# Editing a nanobody against a glyoxalase-like protein

Our target is a glyoxalase-like domain-containing protein from the Terrabacteria group.

Target sequence: MLRIGAVVLQVADTTRSGEFWSRALGFERGANPDFLVPPAPSDGVRLHLDESDRTHLDLWTDSPREQAAEVERLVGLGATRVEWDYPQDADFVVLADPVGTLFCVIDTSR

Starting nanobody, numbered sequentially along the chain: QVQLVESGGALVQPGGSLRLSCAASGFTFSENPMRWYRQAPGKEREWVAGIGRSGSNTKYEDSVKGRFTISRDDARNTVYLQMNSLKPEDTAVYYCAKKHPMTTREPLQYWGQGTQVTVSS

The two are predicted to dock like this:
């Protein structure tokens, strides 16, 4: 089922921003402290901090078939595919919403 | 094309020191955070240290804090890992990494080929 798996936030200082958001949300830091993870899935959505990547939503699907179907459905709703320099084993597709905001559709089974 | 080349791995005794280097090309190095990972035999690759743009915001995995120091030289497009007080548990192949844009998943990074560090008496 298509869902928000993570919010990626571009921040100037991942240390200070990470301390703030960890305390504000009650989230725990992962082994990589830029990943803020809710204590239980029902407590929220993952927050990923990054100095270089743009802010965006990571939408999750559970299979390559679901990923393909959801991408087609989103394009039918007005999303557009974006030309992107994908890594060889990419598990994600980059789309733009109708006003140009980029987001990802991810196959979490990979 | 992104290329990362690690060097400096060696066999050392416990308590010894090593300095690893990672030469980078194919991207604007100064605008990118860089990370070191390691993979011990039979284990998954794990994050060790990270450094932000301009050399700020250094971060370390708990077991290496106080012993390892990550640094960068933007003029030479190189990231370093100074490893002091080495323990047998530090034995691993060490990799430097750059994240692919629009993903934060650990396996989807640009990786070097790695450099072997062995700590044994």
């Amino acid at each position: 089922m298509l869902r928000i798996g993570a919010v990626v936030l571009q921040v100037a200082d991942t240390t200070r921003s990470g301390e703030f958001w960890s305390r504000a949300l009650g989230f725990e830091r992962g082994a990589n402290p830029d990943f803020l993870v809710p204590p239980a899935p029902s407590d929220g959505v993952r927050l990923h901090l990054d100095e270089s990547d743009r802010t965006h939503l990571d939408l999750w699907t559970d299979s390559p078939r679901e990923q393909a179907a959801e991408v087609e459905r989103l394009v039918g709703l007005g999303a557009t595919r974006v030309e992107w320099d994908y890594p060889q084993d990419a598990d994600f597709v980059v789309l733009a919403d109708p006003v140009g905001t980029l987001f990802c559709v991810i196959d979490t089974s990979r | 094309q992104v290329q990362l080349v690690e060097s400096g791995g060696a066999l050392v005794q416990p308590g010894g020191s090593l300095r690893l280097s990672c030469a980078a090309s194919g991207f604007t190095f100064s605008e990118n955070p860089m990370r070191w990972y390691r993979q011990a035999p039979g284990k998954e690759r794990e994050w060790v240290a990270g450094i932000g743009r301009s050399g700020s915001n250094t971060k370390y995995e708990d077991s290496v804090k106080g012993r390892f120091t990550i640094s960068r030289d933007d003029a030479r497009n190189t990231v370093y890992l100074q490893m002091n007080s080495l323990k047998p548990e530090d034995t691993a192949v060490y990799y430097c990494a750059k994240k692919h844009p629009m993903t934060t998943r650990e396996p989807l990074q640009y990786w070097g080929q790695g450099t072997q560090v062995t700590v044994s008496s």

Every structure and effect we discuss comes from computational prediction rather than measurement.

## 1. L108I

We begin with L108I in the binder's CDR3, and predicted affinity is essentially unchanged. Leucine rests against target Phe92, while isoleucine meets target Pro87 and Asp91, apparently an even trade. The starting design remains our reference, the best so far and the one we edit next.

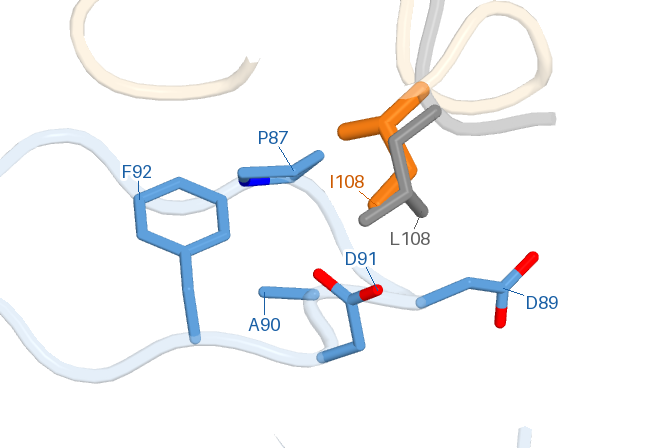
L108I near target Pro87, Asp91 and Phe92, with the old side chain gray, the new one orange and target residues blue. Each close-up shows one of several predicted models, with close polar atoms joined by dashes; the discussion ignores those that don't recur across predictions.

## 2. K59N, H100F, T104S, R105Y

This candidate combines K59N in CDR2 with H100F, T104S and R105Y in CDR3. Predicted affinity decreases. In the reference, binder Lys59 and Arg105 form salt bridges with target Asp34 and Asp91, respectively. Neutral replacements cannot keep those bridges, a plausible cost, though the new pose is uncertain and no edit is isolated.

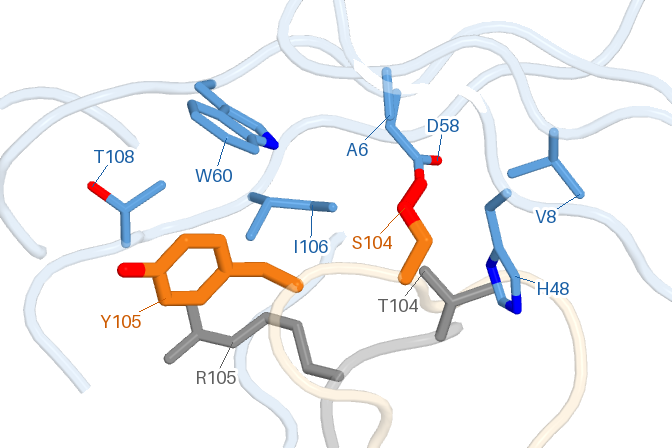
R105Y and T104S, with target Val8, His48, Asp58, Trp60 and Ile106.

## 3. P33N

In the binder's CDR1, P33N lowers predicted affinity. The proline only grazes target Glu51 and Ser52, and the asparagine cannot be placed reliably, so contacts explain little. Perhaps proline's rigid ring helps shape the loop.

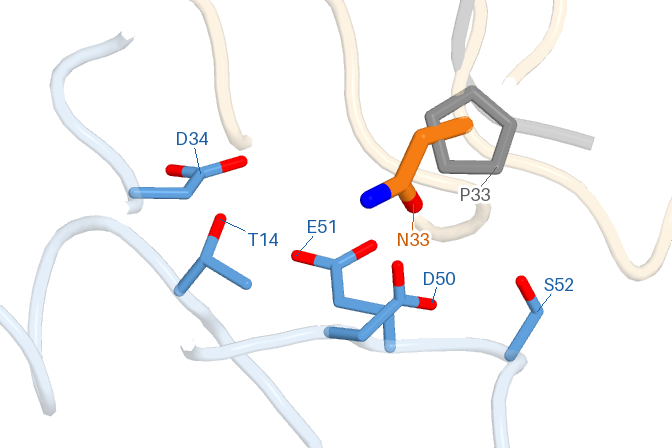
P33N beside target Asp50, Glu51 and Ser52.

## 4. K59G, K99Q, T104D, R105G

Now take K59G in CDR2 with K99Q, T104D and R105G in CDR3. Predicted affinity decreases sharply. Binder Lys99 normally pairs with target Asp50 and Asp53, and its charge disappears along with those of Lys59 and Arg105. We also add an acid where binder Thr104 hydrogen-bonds to target His48. No dependable pose emerges, but a more negative binder probably suits this acidic surface poorly.

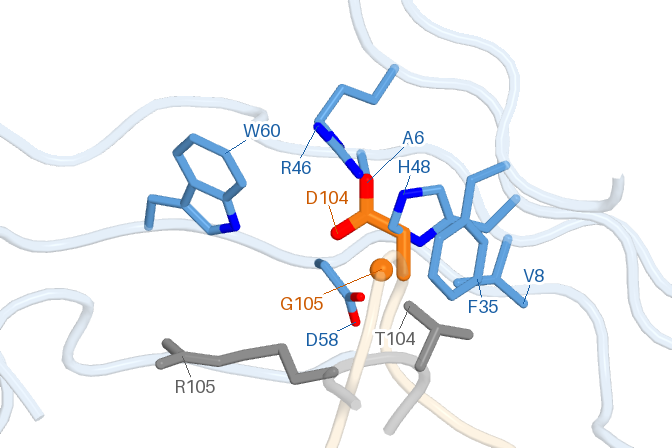
T104D and R105G laid onto the earlier design's pose, near target Phe35, His48 and Asp58.

## 5. P101I

With P101I in CDR3, predicted affinity falls. The proline lies at the fringe of target Asp53, Trp84 and Phe92, and where isoleucine would sit is unclear. With so little contact to lose, the cost may lie in loop shape.

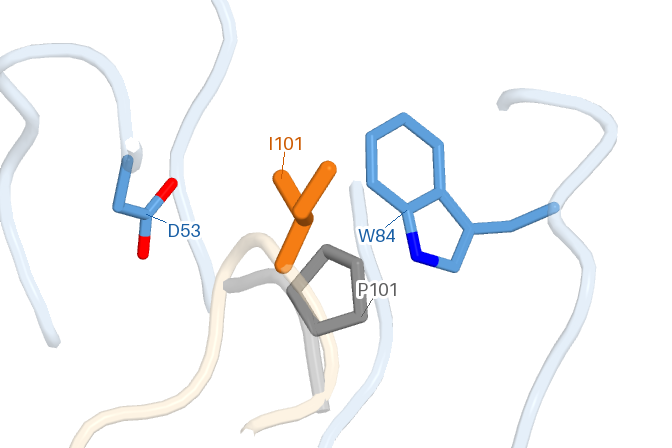
P101I next to target Asp53 and Trp84.

## 6. P33Q, K59N, H100M, Y110N

Here we edit every CDR: P33Q in CDR1, K59N in CDR2, and H100M and Y110N in CDR3. The result is a decrease in predicted affinity. We again give up the salt bridge to target Asp34, while altering the residue against target Pro87 and lighter contacts near target Glu51 and Asp85. The new arrangement is uncertain, and any of these edits could contribute.

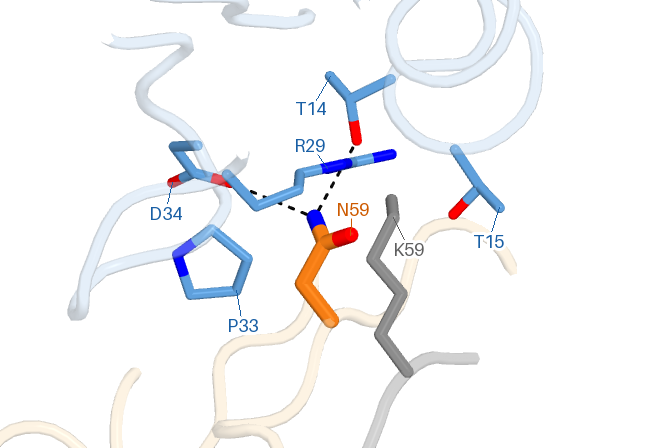
K59N among target Thr14, Thr15, Pro33 and Asp34.

## 7. P101R

What about P101R in CDR3? Predicted affinity decreases. Arginine might seem a natural partner for nearby target Asp53, but we get no trustworthy pose to support that pairing. Since a greasy and a charged replacement both cost us, proline's backbone constraint may be what matters.

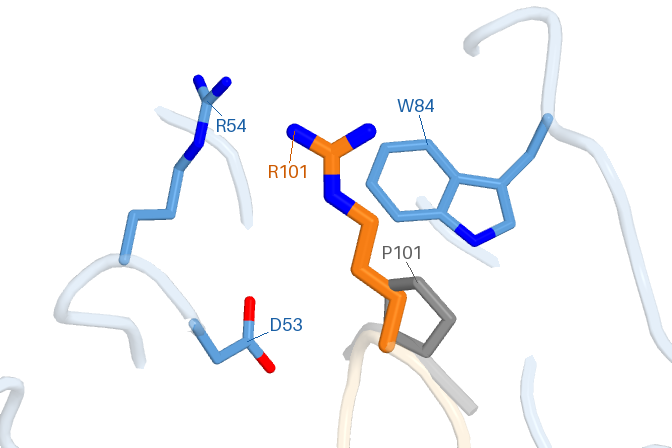
P101R with target Asp53, Arg54 and Trp84.

## 8. G52D, E106D

Pairing G52D in CDR2 with E106D in CDR3 reduces predicted affinity. Binder Gly52 just brushes target Glu51, and binder Glu106 scarcely reaches target Asn32 and Phe35. An aspartate replacing the glycine could crowd or repel Glu51, but that is conjecture, given joint edits and an unsettled pose.

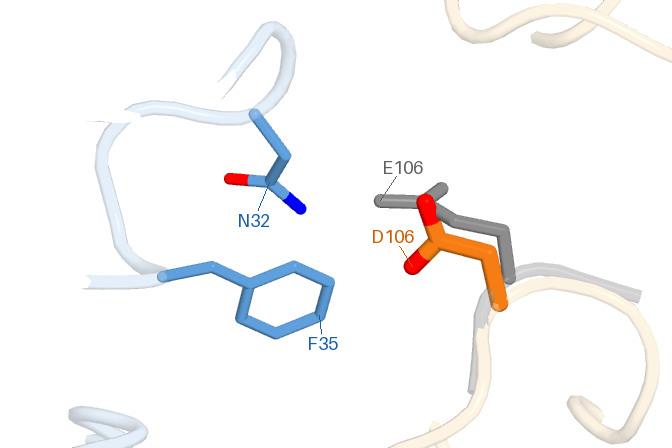
E106D beside target Asn32 and Phe35.

## 9. E31N, T104Y, R105F, L108I

Next come E31N in CDR1 and T104Y, R105F and L108I in CDR3, and predicted affinity goes down. Binder Glu31 has only a glancing contact with target Ser52, and L108I alone is neutral. That points toward the lost salt bridge to target Asp91 or the added bulk near target His48, though the new contacts are too uncertain to decide.

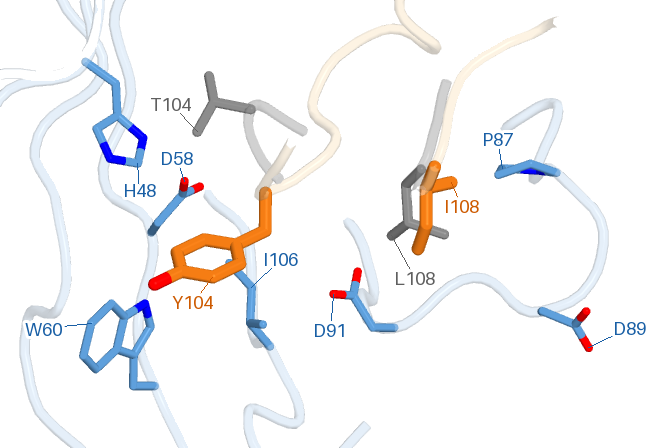
T104Y and L108I, with target His48, Pro87, Asp91 and Ile106.

## 10. P33I

Back in CDR1, P33I decreases predicted affinity. We cannot tell whether isoleucine keeps proline's faint contact with target Glu51 and Ser52. Neither a polar nor a hydrophobic substitute matches the proline, which fits a structural role.

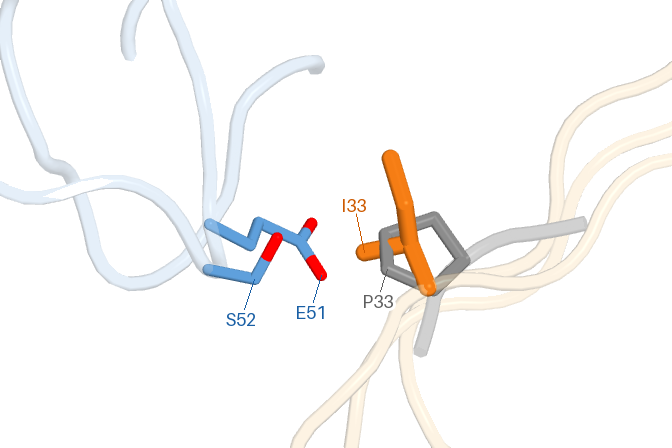
P33I near target Glu51 and Ser52.

## 11. M102F

With M102F in CDR3, predicted affinity increases. Methionine occupies a largely hydrophobic pocket that includes target His56, Trp84, Val94, Leu102 and Cys104. Phenylalanine keeps those neighbors and the backbone hydrogen bond to target Asp53, while trading packing on target Arg54 and Phe103 for Asp53 and Phe92. A rigid ring plausibly fits these aromatic walls better.

Elsewhere, binder Arg105 gains a hydrogen bond to the backbone of target Asp89 but approaches the like-charged target Arg110, and binder Thr104 eases away from target His48. This candidate becomes the reference.

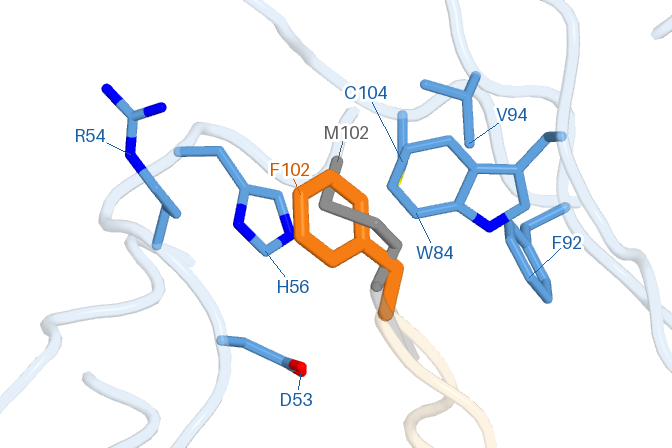
M102F among target His56, Trp84, Phe92, Val94 and Cys104.

## 12. P101L, Y110N

Two CDR3 edits, P101L and Y110N, bring a large decrease in predicted affinity. Binder Pro101 now lies against target Trp84, while binder Tyr110 skims target Asp85. The candidate has no reliable pose. Losing the proline fits our earlier pattern, although the tyrosine may matter too.

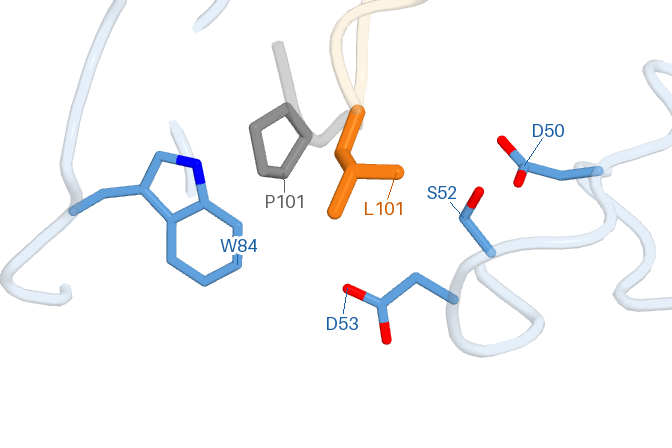
P101L near target Asp50, Ser52, Asp53 and Trp84.

## 13. R53L, T103V, R105Y, E106N

Consider R53L in CDR2 with T103V, R105Y and E106N in CDR3. Predicted affinity drops steeply. In the reference, binder Arg53 hydrogen-bonds to target Glu51, binder Thr103 meets target Phe92, and binder Glu106 has no lasting partner. The new geometry is unresolved, but removing Arg105 again sacrifices the salt bridge to target Asp91, a recurring suspect.

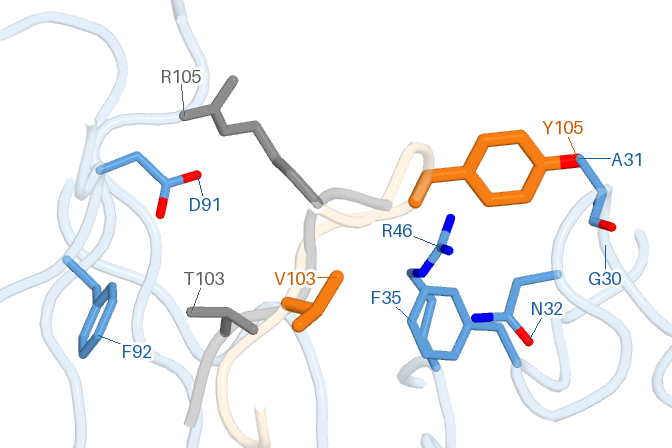
R105Y and T103V laid onto the earlier design's pose, with target Phe35, Asp91 and Phe92.

## 14. R53I, T104Y

This candidate joins R53I in CDR2 to T104Y in CDR3, and predicted affinity rises. Binder Ile53 retains the packing and its own backbone hydrogen bond with target Glu51, though arginine's bond to the target backbone goes. Binder Thr104 only skirts target Phe35, His48 and Asp58, whereas the larger tyrosine reaches target Ile106.

That hydrophobic contact may explain the gain, but we cannot separate the edits. T104Y also appears in candidate 9, so its company evidently matters. We carry both edits into the reference.

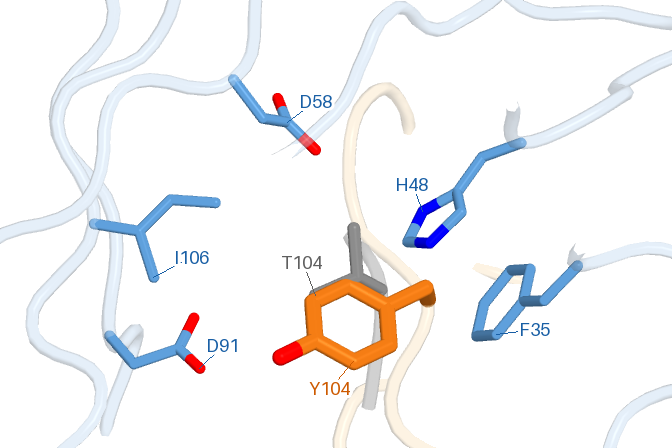
T104Y with target Phe35, His48, Asp58, Asp91 and Ile106.

## 15. P101H, F102L

Editing the CDR3 neighbors together, P101H and F102L, greatly decreases predicted affinity. Binder Pro101 now holds target Trp84 through packing and a backbone hydrogen bond, and Phe102 fills the adjacent pocket. Neither replacement can be located with confidence, but we may be disturbing the loop while underfilling the pocket.

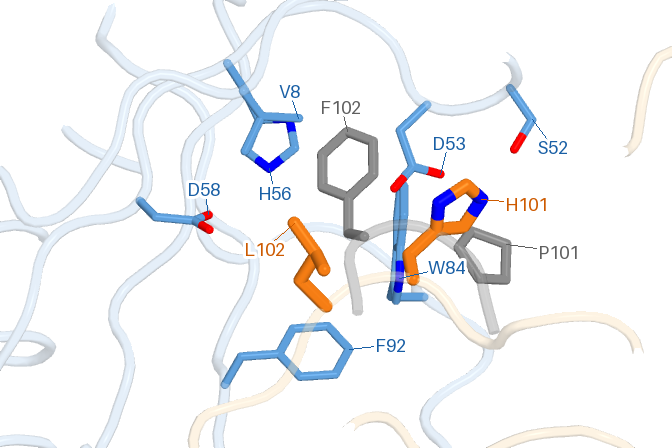
F102L and P101H laid onto the earlier design's pose, near target Asp53, His56, Trp84 and Phe92.

## 16. S54T, H100Y, T103S, L108D

Now we try S54T in CDR2 with H100Y, T103S and L108D in CDR3. Predicted affinity increases. Where binder His100 meets only target Pro87, tyrosine spreads along Asp85, Tyr86 and Pro87. Binder Ser103 stays against target Phe92, binder Thr54 brushes target Ala12, and binder Tyr104 gains a hydrogen bond to target Asp91.

Binder Asp108 keeps leucine's contact with target Pro87 but brings a negative charge close to Asp91. The broader packing and new hydrogen bond may outweigh that repulsion. All four edits enter the reference together.

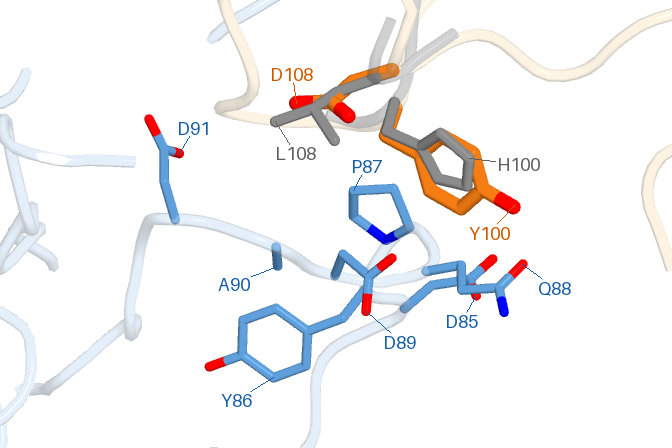
H100Y and L108D along target Asp85, Tyr86, Pro87 and Asp91.

## 17. E31S, G52Y

For E31S in CDR1 plus G52Y in CDR2, predicted affinity falls a long way. Both original residues make only slight contact around target Glu51, and the new pose is doubtful. As with aspartate in candidate 8, there may be little room for a side chain at binder position 52.

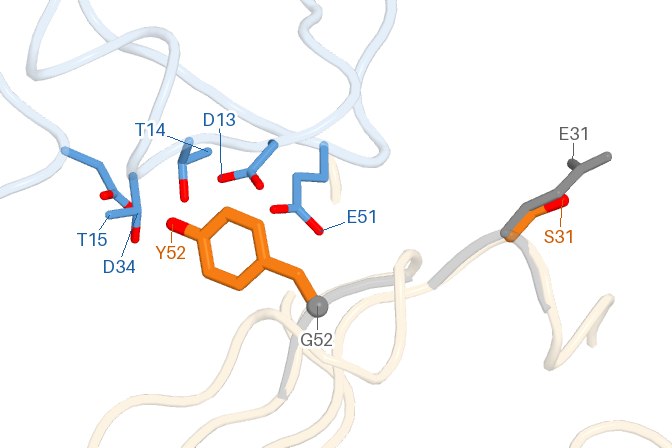
G52Y and E31S laid onto the earlier design's pose, with target Thr14, Thr15, Asp34 and Glu51.

## 18. F102M, Y104S, P107S, D108L

Within CDR3, we combine F102M, Y104S, P107S and D108L and see a large decrease in predicted affinity. Methionine still occupies the pocket but no longer packs against target Asp53 or Arg54. Binder Ser104 hydrogen-bonds to target His48 and Asp58, giving up tyrosine's contacts with target Phe35, Ile106 and Asp91.

Binder Leu108 moves against target Ala90 and Asp91, and position 107 has no steady partner either way. Binder Tyr100 also loses target Asp85 and Tyr86. Despite some new contacts elsewhere, the lost aromatic packing seems hard to replace.

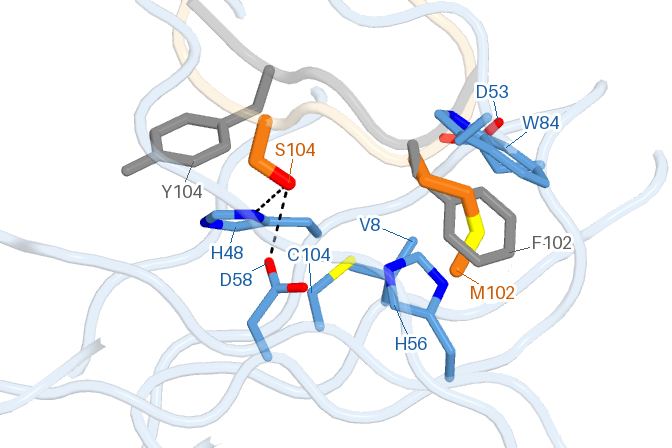
F102M and Y104S among target His48, His56, Asp58 and Trp84.

## 19. D108W, Y110G

With D108W and Y110G in CDR3, predicted affinity decreases strongly. Glycine cannot keep binder Tyr110's hydrogen bond to target Asp85. Tryptophan removes the charge near target Asp91 but may crowd target Pro87. Without a credible pose, both explanations remain tentative.

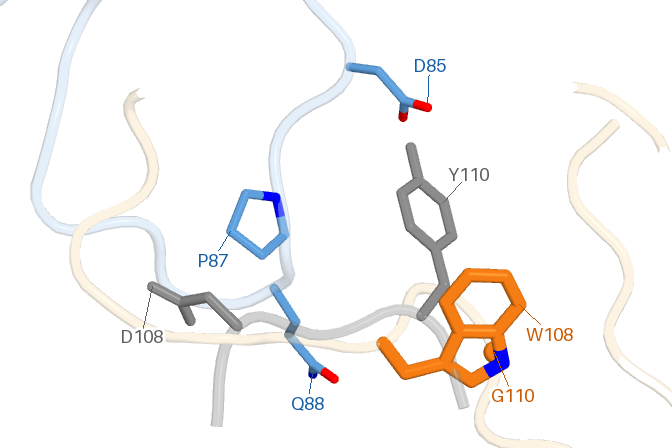
D108W and Y110G laid onto the earlier design's pose, beside target Asp85, Pro87 and Gln88.

## What the predictions favor

Our best design is candidate 16, carrying R53I, S54T, H100Y, M102F, T103S, T104Y and L108D. Its predicted affinity is far above the starting design's, and its interface is modelled with confidence.

Final sequence: QVQLVESGGALVQPGGSLRLSCAASGFTFSENPMRWYRQAPGKEREWVAGIGITGSNTKYEDSVKGRFTISRDDARNTVYLQMNSLKPEDTAVYYCAKKYPFSYREPDQYWGQGTQVTVSS

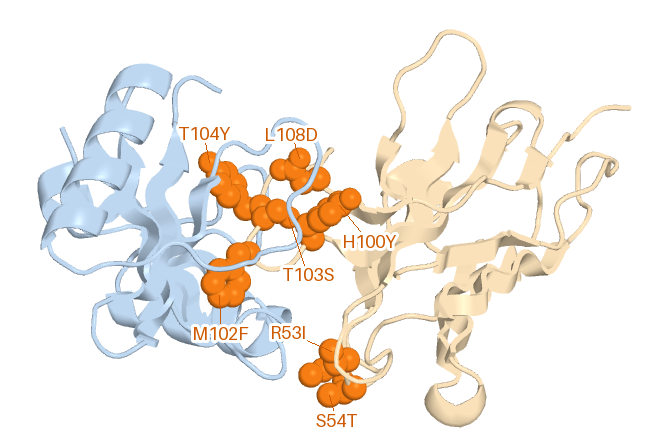
The whole final complex, with the target pale blue, the binder pale orange and side chains that differ from the start as orange spheres.

So what does this target want? The predictions favor an aromatic CDR3. Phenylalanine at binder position 102, in the pocket by target His56 and Trp84, has the clearest support because its gain comes from a single edit. Tyrosines at 100 and 104 extend the packing toward target Pro87 and Ile106, though each arrives with other edits.

Around that core, the predictions favor positive side chains at binder positions 59, 99 and 105, facing target aspartates. Binder Asn57 and Tyr110 add hydrogen bonds, a small serine or threonine at 103 meets target Phe92, and position 53 can hold target Glu51 without a charge.

They disfavor replacing binder Pro33 or Pro101. On the weaker evidence of combined edits, they also disfavor enlarging Gly52, removing Tyr110, or stripping away the positive charges that pair with this acidic surface.